Client: Which surface does my minibinder cover? Its target is a putative dithiol-disulfide isomerase involved in polyketide biosynthesis.

Target sequence: MSTPVPLRIDFVSDVSCPWCAIGLASLQQALAKLEGEVSAQIHFQPFELNPQMALEGEDATEHLVHKYGSSAEQIDANRAAIRERGAALGFAFNMGRRSRVYNTFDAHRLLHWAGLEGRQLALKRILLRAYFTDGEDVSSHDTLARLAVEAGLDGERARQLLEGSEFADEVRAQEQFFTSRGIHSVPATIVNGQHLISGGQPPEAFEQALRQIVAAG

Starting binder: MSFSKEELVEILARAMKKLISKYIIAIKDKDGKPVFLMDFNFKMIDLLDEEEFEALKILSEKYQEWQMTGNPEIQKELEEIFKEINEEKKK

Backbone model:
Amino acid sequence: MSTPVPLRIDFVSDVSCPWCAIGLASLQQALAKLEGEVSAQIHFQPFELNPQMALEGEDATEHLVHKYGSSAEQIDANRAAIRERGAALGFAFNMGRRSRVYNTFDAHRLLHWAGLEGRQLALKRILLRAYFTDGEDVSSHDTLARLAVEAGLDGERARQLLEGSEFADEVRAQEQFFTSRGIHSVPATIVNGQHLISGGQPPEAFEQALRQIVAAG
Amino acid sequence: MSFSKEELVEILARAMKKLISKYIIAIKDKDGKPVFLMDFNFKMIDLLDEEEFEALKILSEKYQEWQMTGNPEIQKELEEIFKEINEEKKK
Repeated sequence: MSTPVPLRIDFVSDVSCPWCAIGLASLQQALAKLEGEVSAQIHFQPFELNPQMALEGEDATEHLVHKYGSSAEQIDANRAAIRERGAALGFAFNMGRRSRVYNTFDAHRLLHWAGLEGRQLALKRILLRAYFTDGEDVSSHDTLARLAVEAGLDGERARQLLEGSEFADEVRAQEQFFTSRGIHSVPATIVNGQHLISGGQPPEAFEQALRQIVAAG
Repeated sequence: MSFSKEELVEILARAMKKLISKYIIAIKDKDGKPVFLMDFNFKMIDLLDEEEFEALKILSEKYQEWQMTGNPEIQKELEEIFKEINEEKKK
């Protein structure tokens, strides 16, 4: 008589990272296939792709040109590829020429709090939908407070947190911890503090890796 | 630090051996799209020297750039690097 094998999963990610949305969807599908064999707890750890992003954000196309030197044609092609990959997983990307990149630090502060309240997965999924599907400004305190309520969190408490500096030091420390451990790309899926699965892998790759980790241990 | 491609591959192969990595692959899924899967022993990261840690950072940042841009030249570079790392590890 076997019981499900417990797994701790640290999912290092950023709200503005499309492959983090893909990776989370893929990971959840893999875990669904392992239901009854594995009991996983996912902890979302902060990473900022753009820690210097200004308050007003940046046009998404201009951002990719500035940061990576991409052409408009490359950007459109990659958006189409990401959209196709998301659709196959049931996640709708509506990124386009009107998209903006926003600072994500306050979203990570909110996620830290959500973790203490037991609502972190709910809030993470809502943040990814709000940004990638609905085109919302995830740096806006009004938007973040509303999304916290949707996740089952107290809206007045969320506004107090956002207006102050609560959990800023904790988020910075967690960001530094993972970069000091060699995490320089996201998503990074760390199983039992030991096995690193890098990138937004398809569900089959996550399933295979998780089965191997369980079998080894 | 700045490494030639040959230096980067050699340093990364040493790092991957220390990390007891089983998977440093540029693989393709059923539809032929590239998938990069790496399984490190994350607890062993402290065994890396400064050069090895920097080389991993360079690889990771190049991978992130590919994810954000879809640049086929970067994809080709990553595929070559991963292939050569795996061959170097066998030596």

Consultant: It covers an exposed strand and the neighboring loops and helices. The binder's second strand runs beside target L196 to Q201, its second helix sets F42 against target R181, I183 and I190, and its third helix reaches from target H184 to W19 and Y68. Every structure and binding effect here comes from a computational prediction, with nothing measured.

Client: Does F42Y with D46Q leave binding unchanged?

Consultant: Yes, predicted binding is about the same. In the second helix, tyrosine keeps the phenylalanine's contacts and adds a hydrogen bond to the target's R181 backbone, while glutamine gives up the salt bridge to that arginine. Gain and loss may cancel. The start remains the running best.

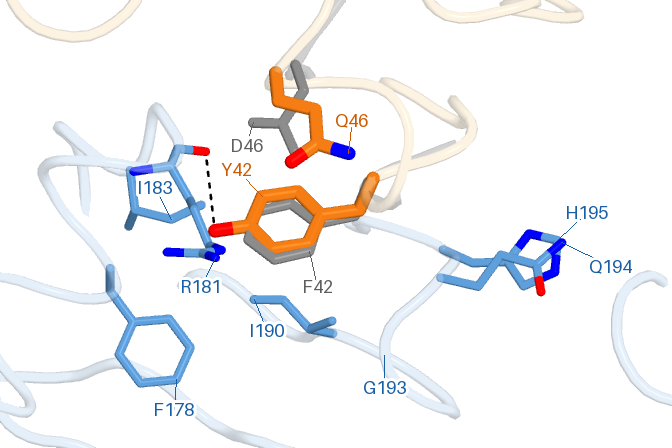
F42Y and D46Q near target R181, I183 and I190, with old side chains gray, new ones orange and target residues blue. In every panel, a dashed line is a polar contact in that particular model; the text goes by what most predictions agree on, which may be fewer bonds.

Client: Good or bad for binding: K43N with S60H?

Consultant: Neither, as modelled, so neither replacement is kept. Asparagine in the second helix only grazes target G193, where lysine rested. Histidine in the third helix stays against target H184 and adds a hydrogen bond to S185, without a net benefit.

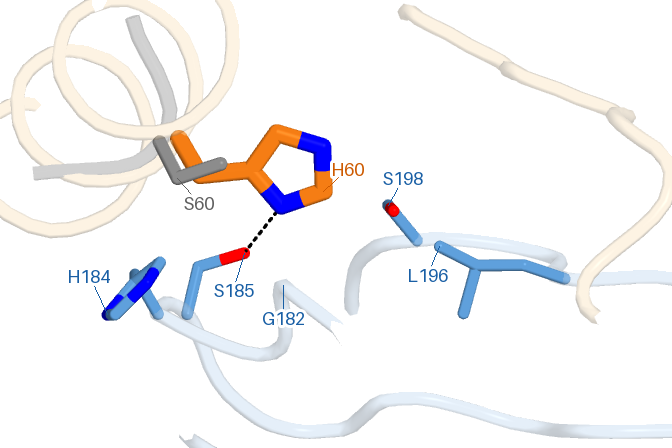
S60H beside target H184 and S185.

Client: Explain what Y23T with F36L does to binding.

Consultant: It leaves predicted binding about level, and the start stays. Threonine in the first strand still touches target Q212 but loses tyrosine's hydrogen bond. In the second strand, position 36 loses its backbone bond to target Q201. Neither bond seems essential here.

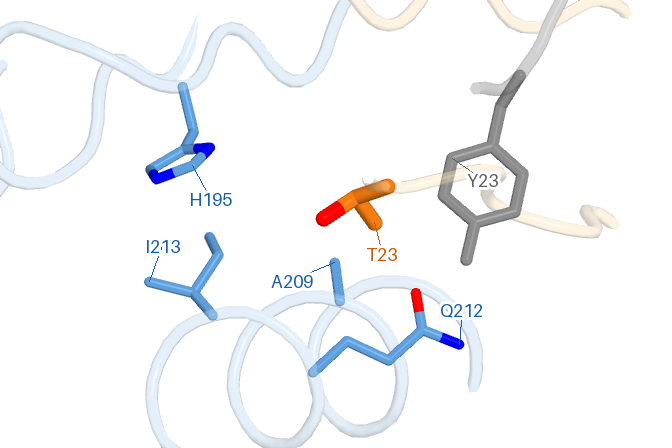
Y23T near target Q212, with the old binder overlaid on the new pose.

Client: So if I introduce K57N and G70N, does binding go down?

Consultant: Yes, it is predicted to drop. In the third helix, N57 adds a hydrogen bond to target H184, and N70 settles against target N78, but binder L37 and F53 lose contact with target I197 and S180 respectively. The loop at 70 may also miss glycine's flexibility.

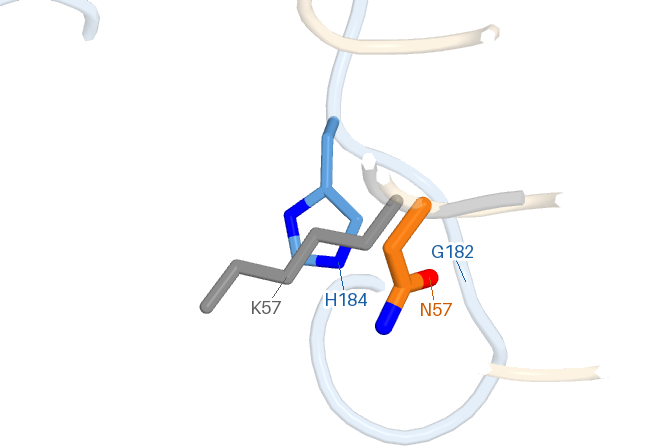
K57N beside target G182 and H184.

Client: F36Y with F40R would impair recognition of the target. True?

Consultant: True, according to the prediction. Binder F40 lies against target L196 and pairs with its backbone, whereas arginine does neither. Y36 also loses the backbone bond to target Q201. A charged side chain plausibly suits that leucine surface poorly, though either replacement could unsettle the second strand.

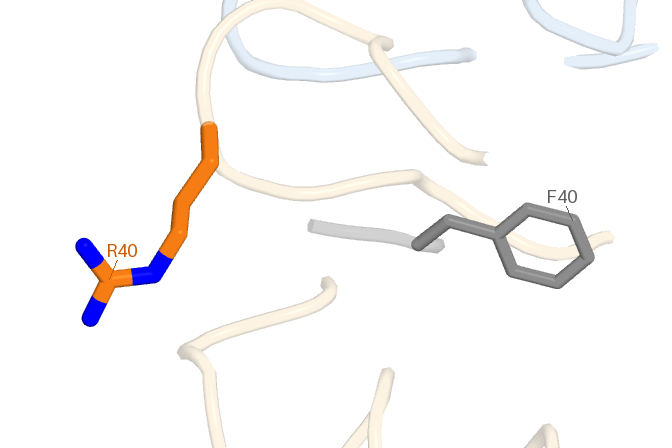
F40R, with the old binder overlaid on the new pose and no target residue near enough to draw.

Client: Relative to the running best, is the M38R, E61H design a tighter or a looser binder?

Consultant: Neither; expected affinity roughly matches the start, which stays. Arginine in the second strand turns a marginal contact with target S198 into a hydrogen bond, perhaps repaying only the cost of shedding water. Position 61 in the third helix skims target H184 either way.

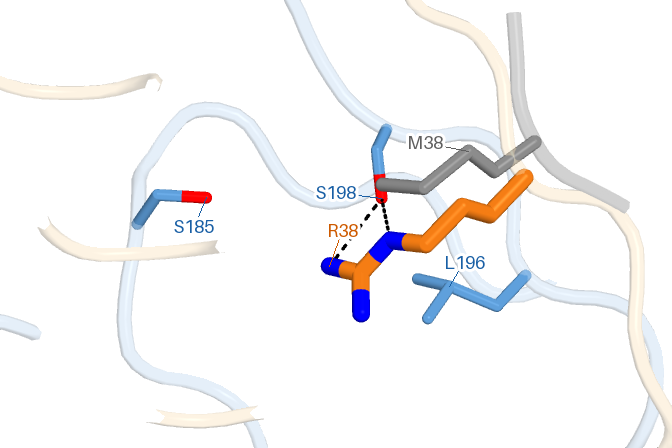
M38R near target S185, L196 and S198.

Client: Does L37D with Q67Y leave binding unchanged?

Consultant: No, computed binding goes down, and the binder shifts. Aspartate loses the second strand's contacts with target I197 and Q201, as might happen when charge replaces a greasy side chain. Tyrosine in the third helix keeps target W19 and reaches G199, but lacks glutamine's hydrogen bond to the V186 backbone.

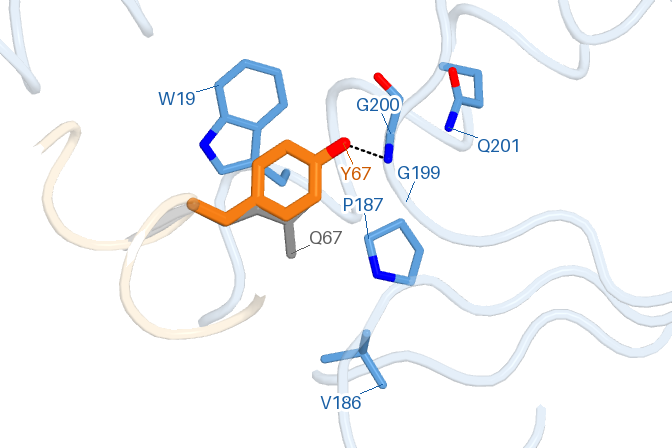
Q67Y among target W19, V186 and G199.

Client: Good or bad for binding: F42W with K43E?

Consultant: Good, with a large predicted gain, making this the running best. Tryptophan keeps target R181, I183 and I190, extends to F177, F178 and L196, and hydrogen bonds to the R181 backbone. Its larger ring probably fills this mostly hydrophobic pocket better. Binder E43 trades contact with target G193 for packing and backbone pairing with Q194, and binder M38 now pairs with target S198. This design alone cannot divide the credit between the replacements.

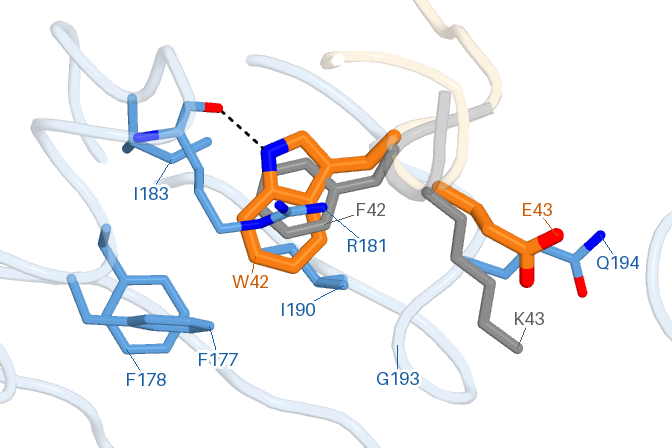
F42W and K43E with target F177, F178, R181, I190 and Q194.

Client: Explain what K22L with E65K does to binding.

Consultant: It impairs predicted binding. Loop position 22 remains at the fringe of target Q212, and third-helix position 65 still leans on target Y68, so their own contacts don't explain it. Nearby, binder W66 loses contact with target W19.

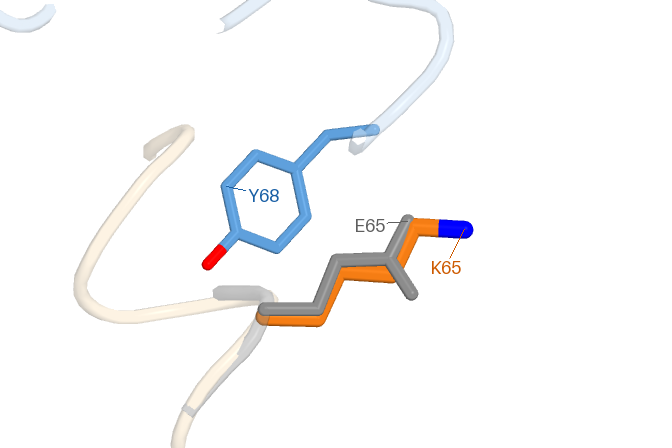
E65K beside target Y68.

Client: So if I introduce F40A and N71D, does binding go down?

Consultant: Yes, modelled binding drops. Alanine preserves the backbone pairing with target L196 but loses the ring's packing there, suggesting that pairing alone is not enough. Loop position 71 hardly reaches target Q74 either way. Contacts around target R85 also rearrange, so the cause is uncertain.

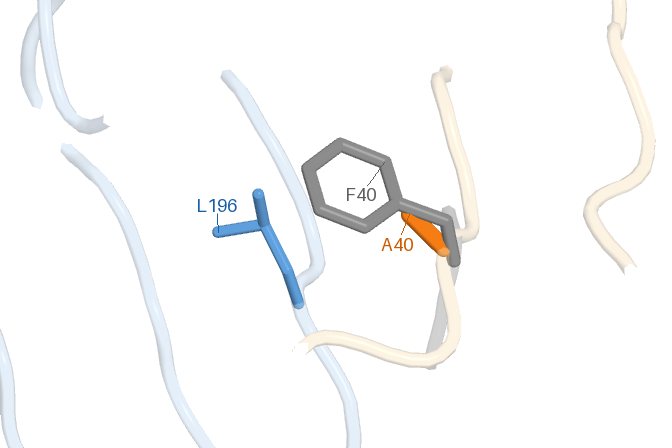
F40A beside target L196.

Client: Y23H with E43K would impair recognition. True?

Consultant: Not true; recognition is predicted to improve, and this becomes the running best. Histidine gives up hydrogen bonds to target Q208 and Q212. The restored lysine loses the backbone pairing but rests against target G193 and Q194, and binder N41 regains contact with Q194. A better fit at that turn may outweigh the lost bonds. W42 carries forward, so the earlier gain apparently does not require glutamate.

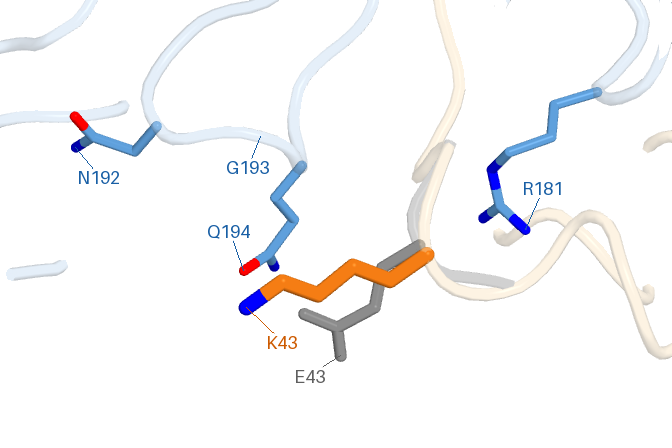
E43K near target N192, G193 and Q194.

Client: Relative to the running best, is the K43T, E61A design tighter or looser?

Consultant: Neither; predicted affinity is similar, and the running best stands. Threonine keeps target Q194 while letting go of G193, and alanine removes only a glancing contact with target H184. Both binder positions appear tolerant.

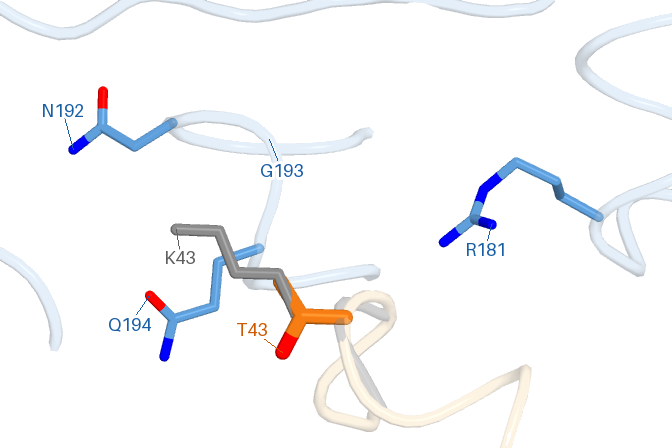
K43T near target G193 and Q194.

Client: Does M38L with D39W leave binding unchanged?

Consultant: Yes, essentially unchanged in the prediction, so it isn't adopted. Leucine preserves methionine's packing and backbone pairing with target S198. Tryptophan, where aspartate made little contact, spreads over target H195, I197, A209, Q212 and I213 and hydrogen bonds to H195. The contacts don't explain why that coverage earns nothing.

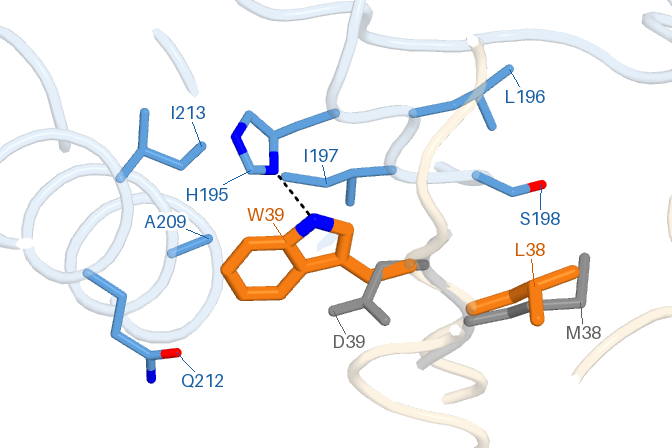
D39W and M38L along target H195, I197, S198 and Q212.

Client: Good or bad for binding: D29Q with F53L?

Consultant: Neither good nor bad, as computed, and the running best stays. Glutamine in the first strand moves onto target R85, while leucine in the third helix largely withdraws from target R181 and G182. Binder D31 gains a salt bridge to target R85 as binder K33 loses one to E84, possibly an even trade.

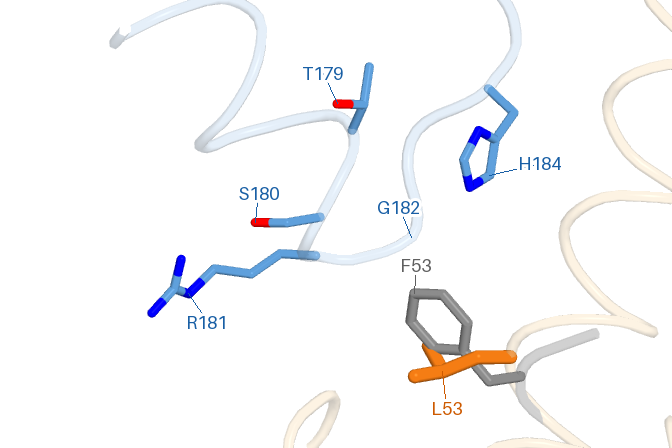
F53L near target R181 and G182.

Client: Explain what V35L with F53L does to binding.

Consultant: It weakens predicted binding. L35 in the second strand still meets target P202, but L53 has no stable contact, and packing on target R85 and W19 thins. Since F53L is tolerated alongside D29Q, either that partner compensates or the strand prefers beta-branched valine at 35.

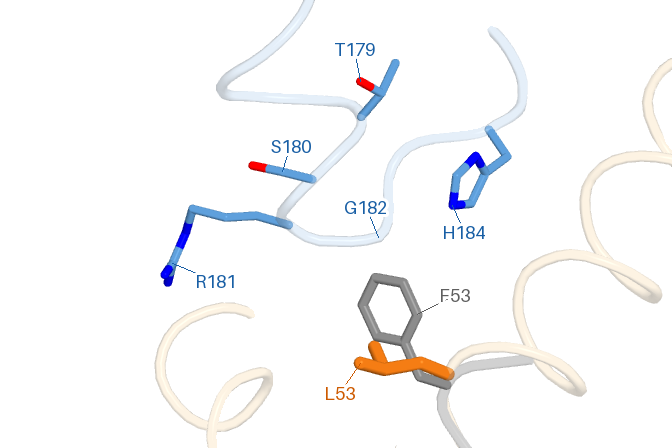
F53L with target S180, R181 and G182.

Client: So if I introduce P34M and F53N, does binding go down?

Consultant: No, it is expected to hold steady, leaving the running best in place. Second-strand position 34 bonds to target R85 through its backbone, which methionine also does. Asparagine abandons target R181 and G182, but binder I45 picks up G182, perhaps covering for the missing ring.

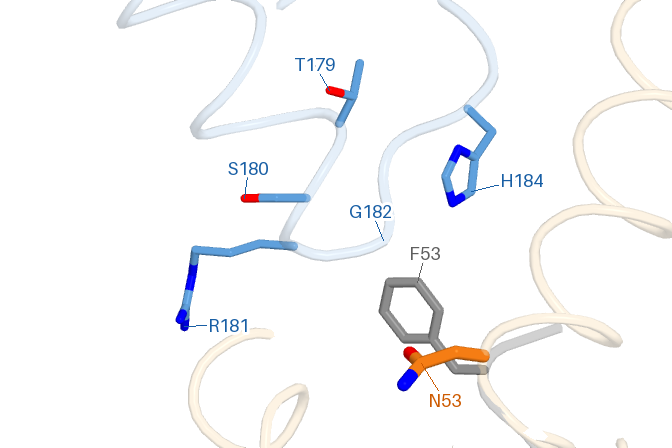
F53N near target R181 and G182.

Client: K33N with W42Y would impair recognition. True?

Consultant: True, and the predicted loss is large. Tyrosine retains the hydrogen bond to the target's R181 backbone but no longer reaches F177 or F178. Asparagine in the second strand loses lysine's salt bridge to target E84 and most contact with R85. Both may matter, though this fits the idea that tryptophan's advantage lies in filling the pocket.

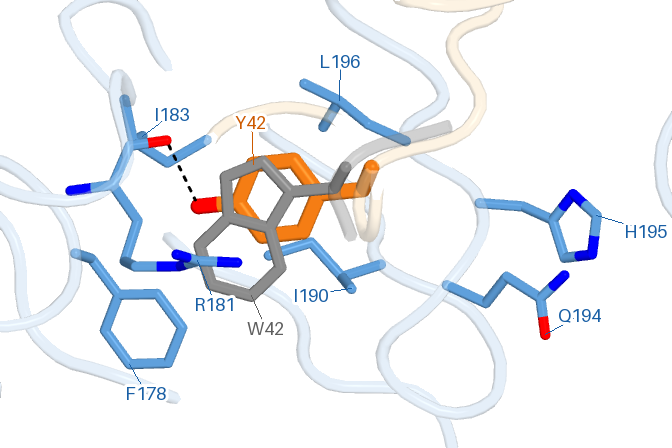
W42Y among target F178, R181, I183 and I190.

Client: Relative to the running best, is the V35F, F36P design tighter or looser?

Consultant: Far looser, by prediction. Phenylalanine loses valine's contact with target P202, proline loses the backbone bond to target Q201, and binder K33 and P34 lose their bonds to target E84 and R85. Proline has no amide hydrogen and constrains the backbone, so it may distort the strand, although bulk at 35 could contribute.

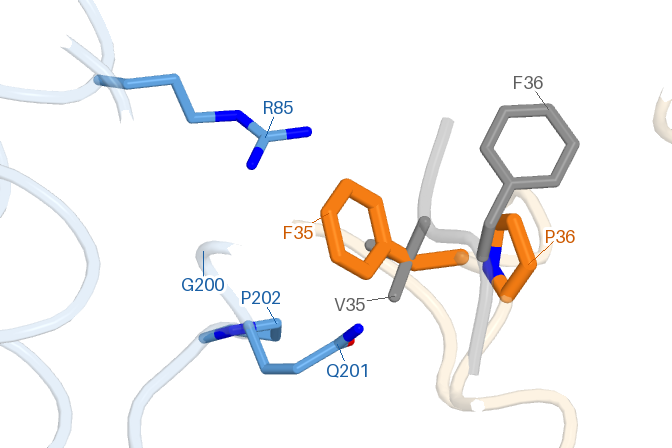
V35F and F36P near target R85, Q201 and P202.

Client: Which design comes out best overall?

Consultant: The one carrying Y23H and F42W, with lysine restored at 43. It is predicted to bind far better than the start, with a confidently modelled interface.

Its sequence: MSFSKEELVEILARAMKKLISKHIIAIKDKDGKPVFLMDFNWKMIDLLDEEEFEALKILSEKYQEWQMTGNPEIQKELEEIFKEINEEKKK

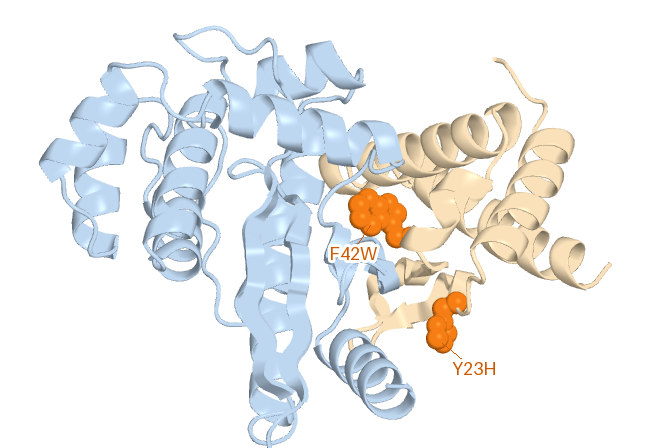
The final complex, with the target pale blue, the binder pale orange and side chains that differ from the start as orange spheres.

Client: What does this target want from a binder?

Consultant: The predictions chiefly favor tryptophan at binder position 42, reaching target F177 and F178 while hydrogen bonding to the R181 backbone. That is an inference from paired replacements, but it arrives with a large gain and leaves with a large loss.

They also favor a second strand paired with target L196 and S198, carrying compact valine at 35, hydrophobic leucine at 37, an aromatic ring at 40 and possibly lysine at 33 near target E84. In the third helix, the best design keeps glutamines at 64 and 67 bonded to the target's V186 backbone, tryptophan at 66 against target W19, and methionine at 68 against target P18, L49 and Y68. Binder positions 23, 38, 43 and 61 look more permissive.

The predictions argue against charge at 37 or 40, smaller side chains at 40 or 42, added bulk at 35 and proline at 36. Extra hydrogen bonds around the rim bring no evident reward, so the favored binder fills the hydrophobic pocket and keeps the neighboring strand seated.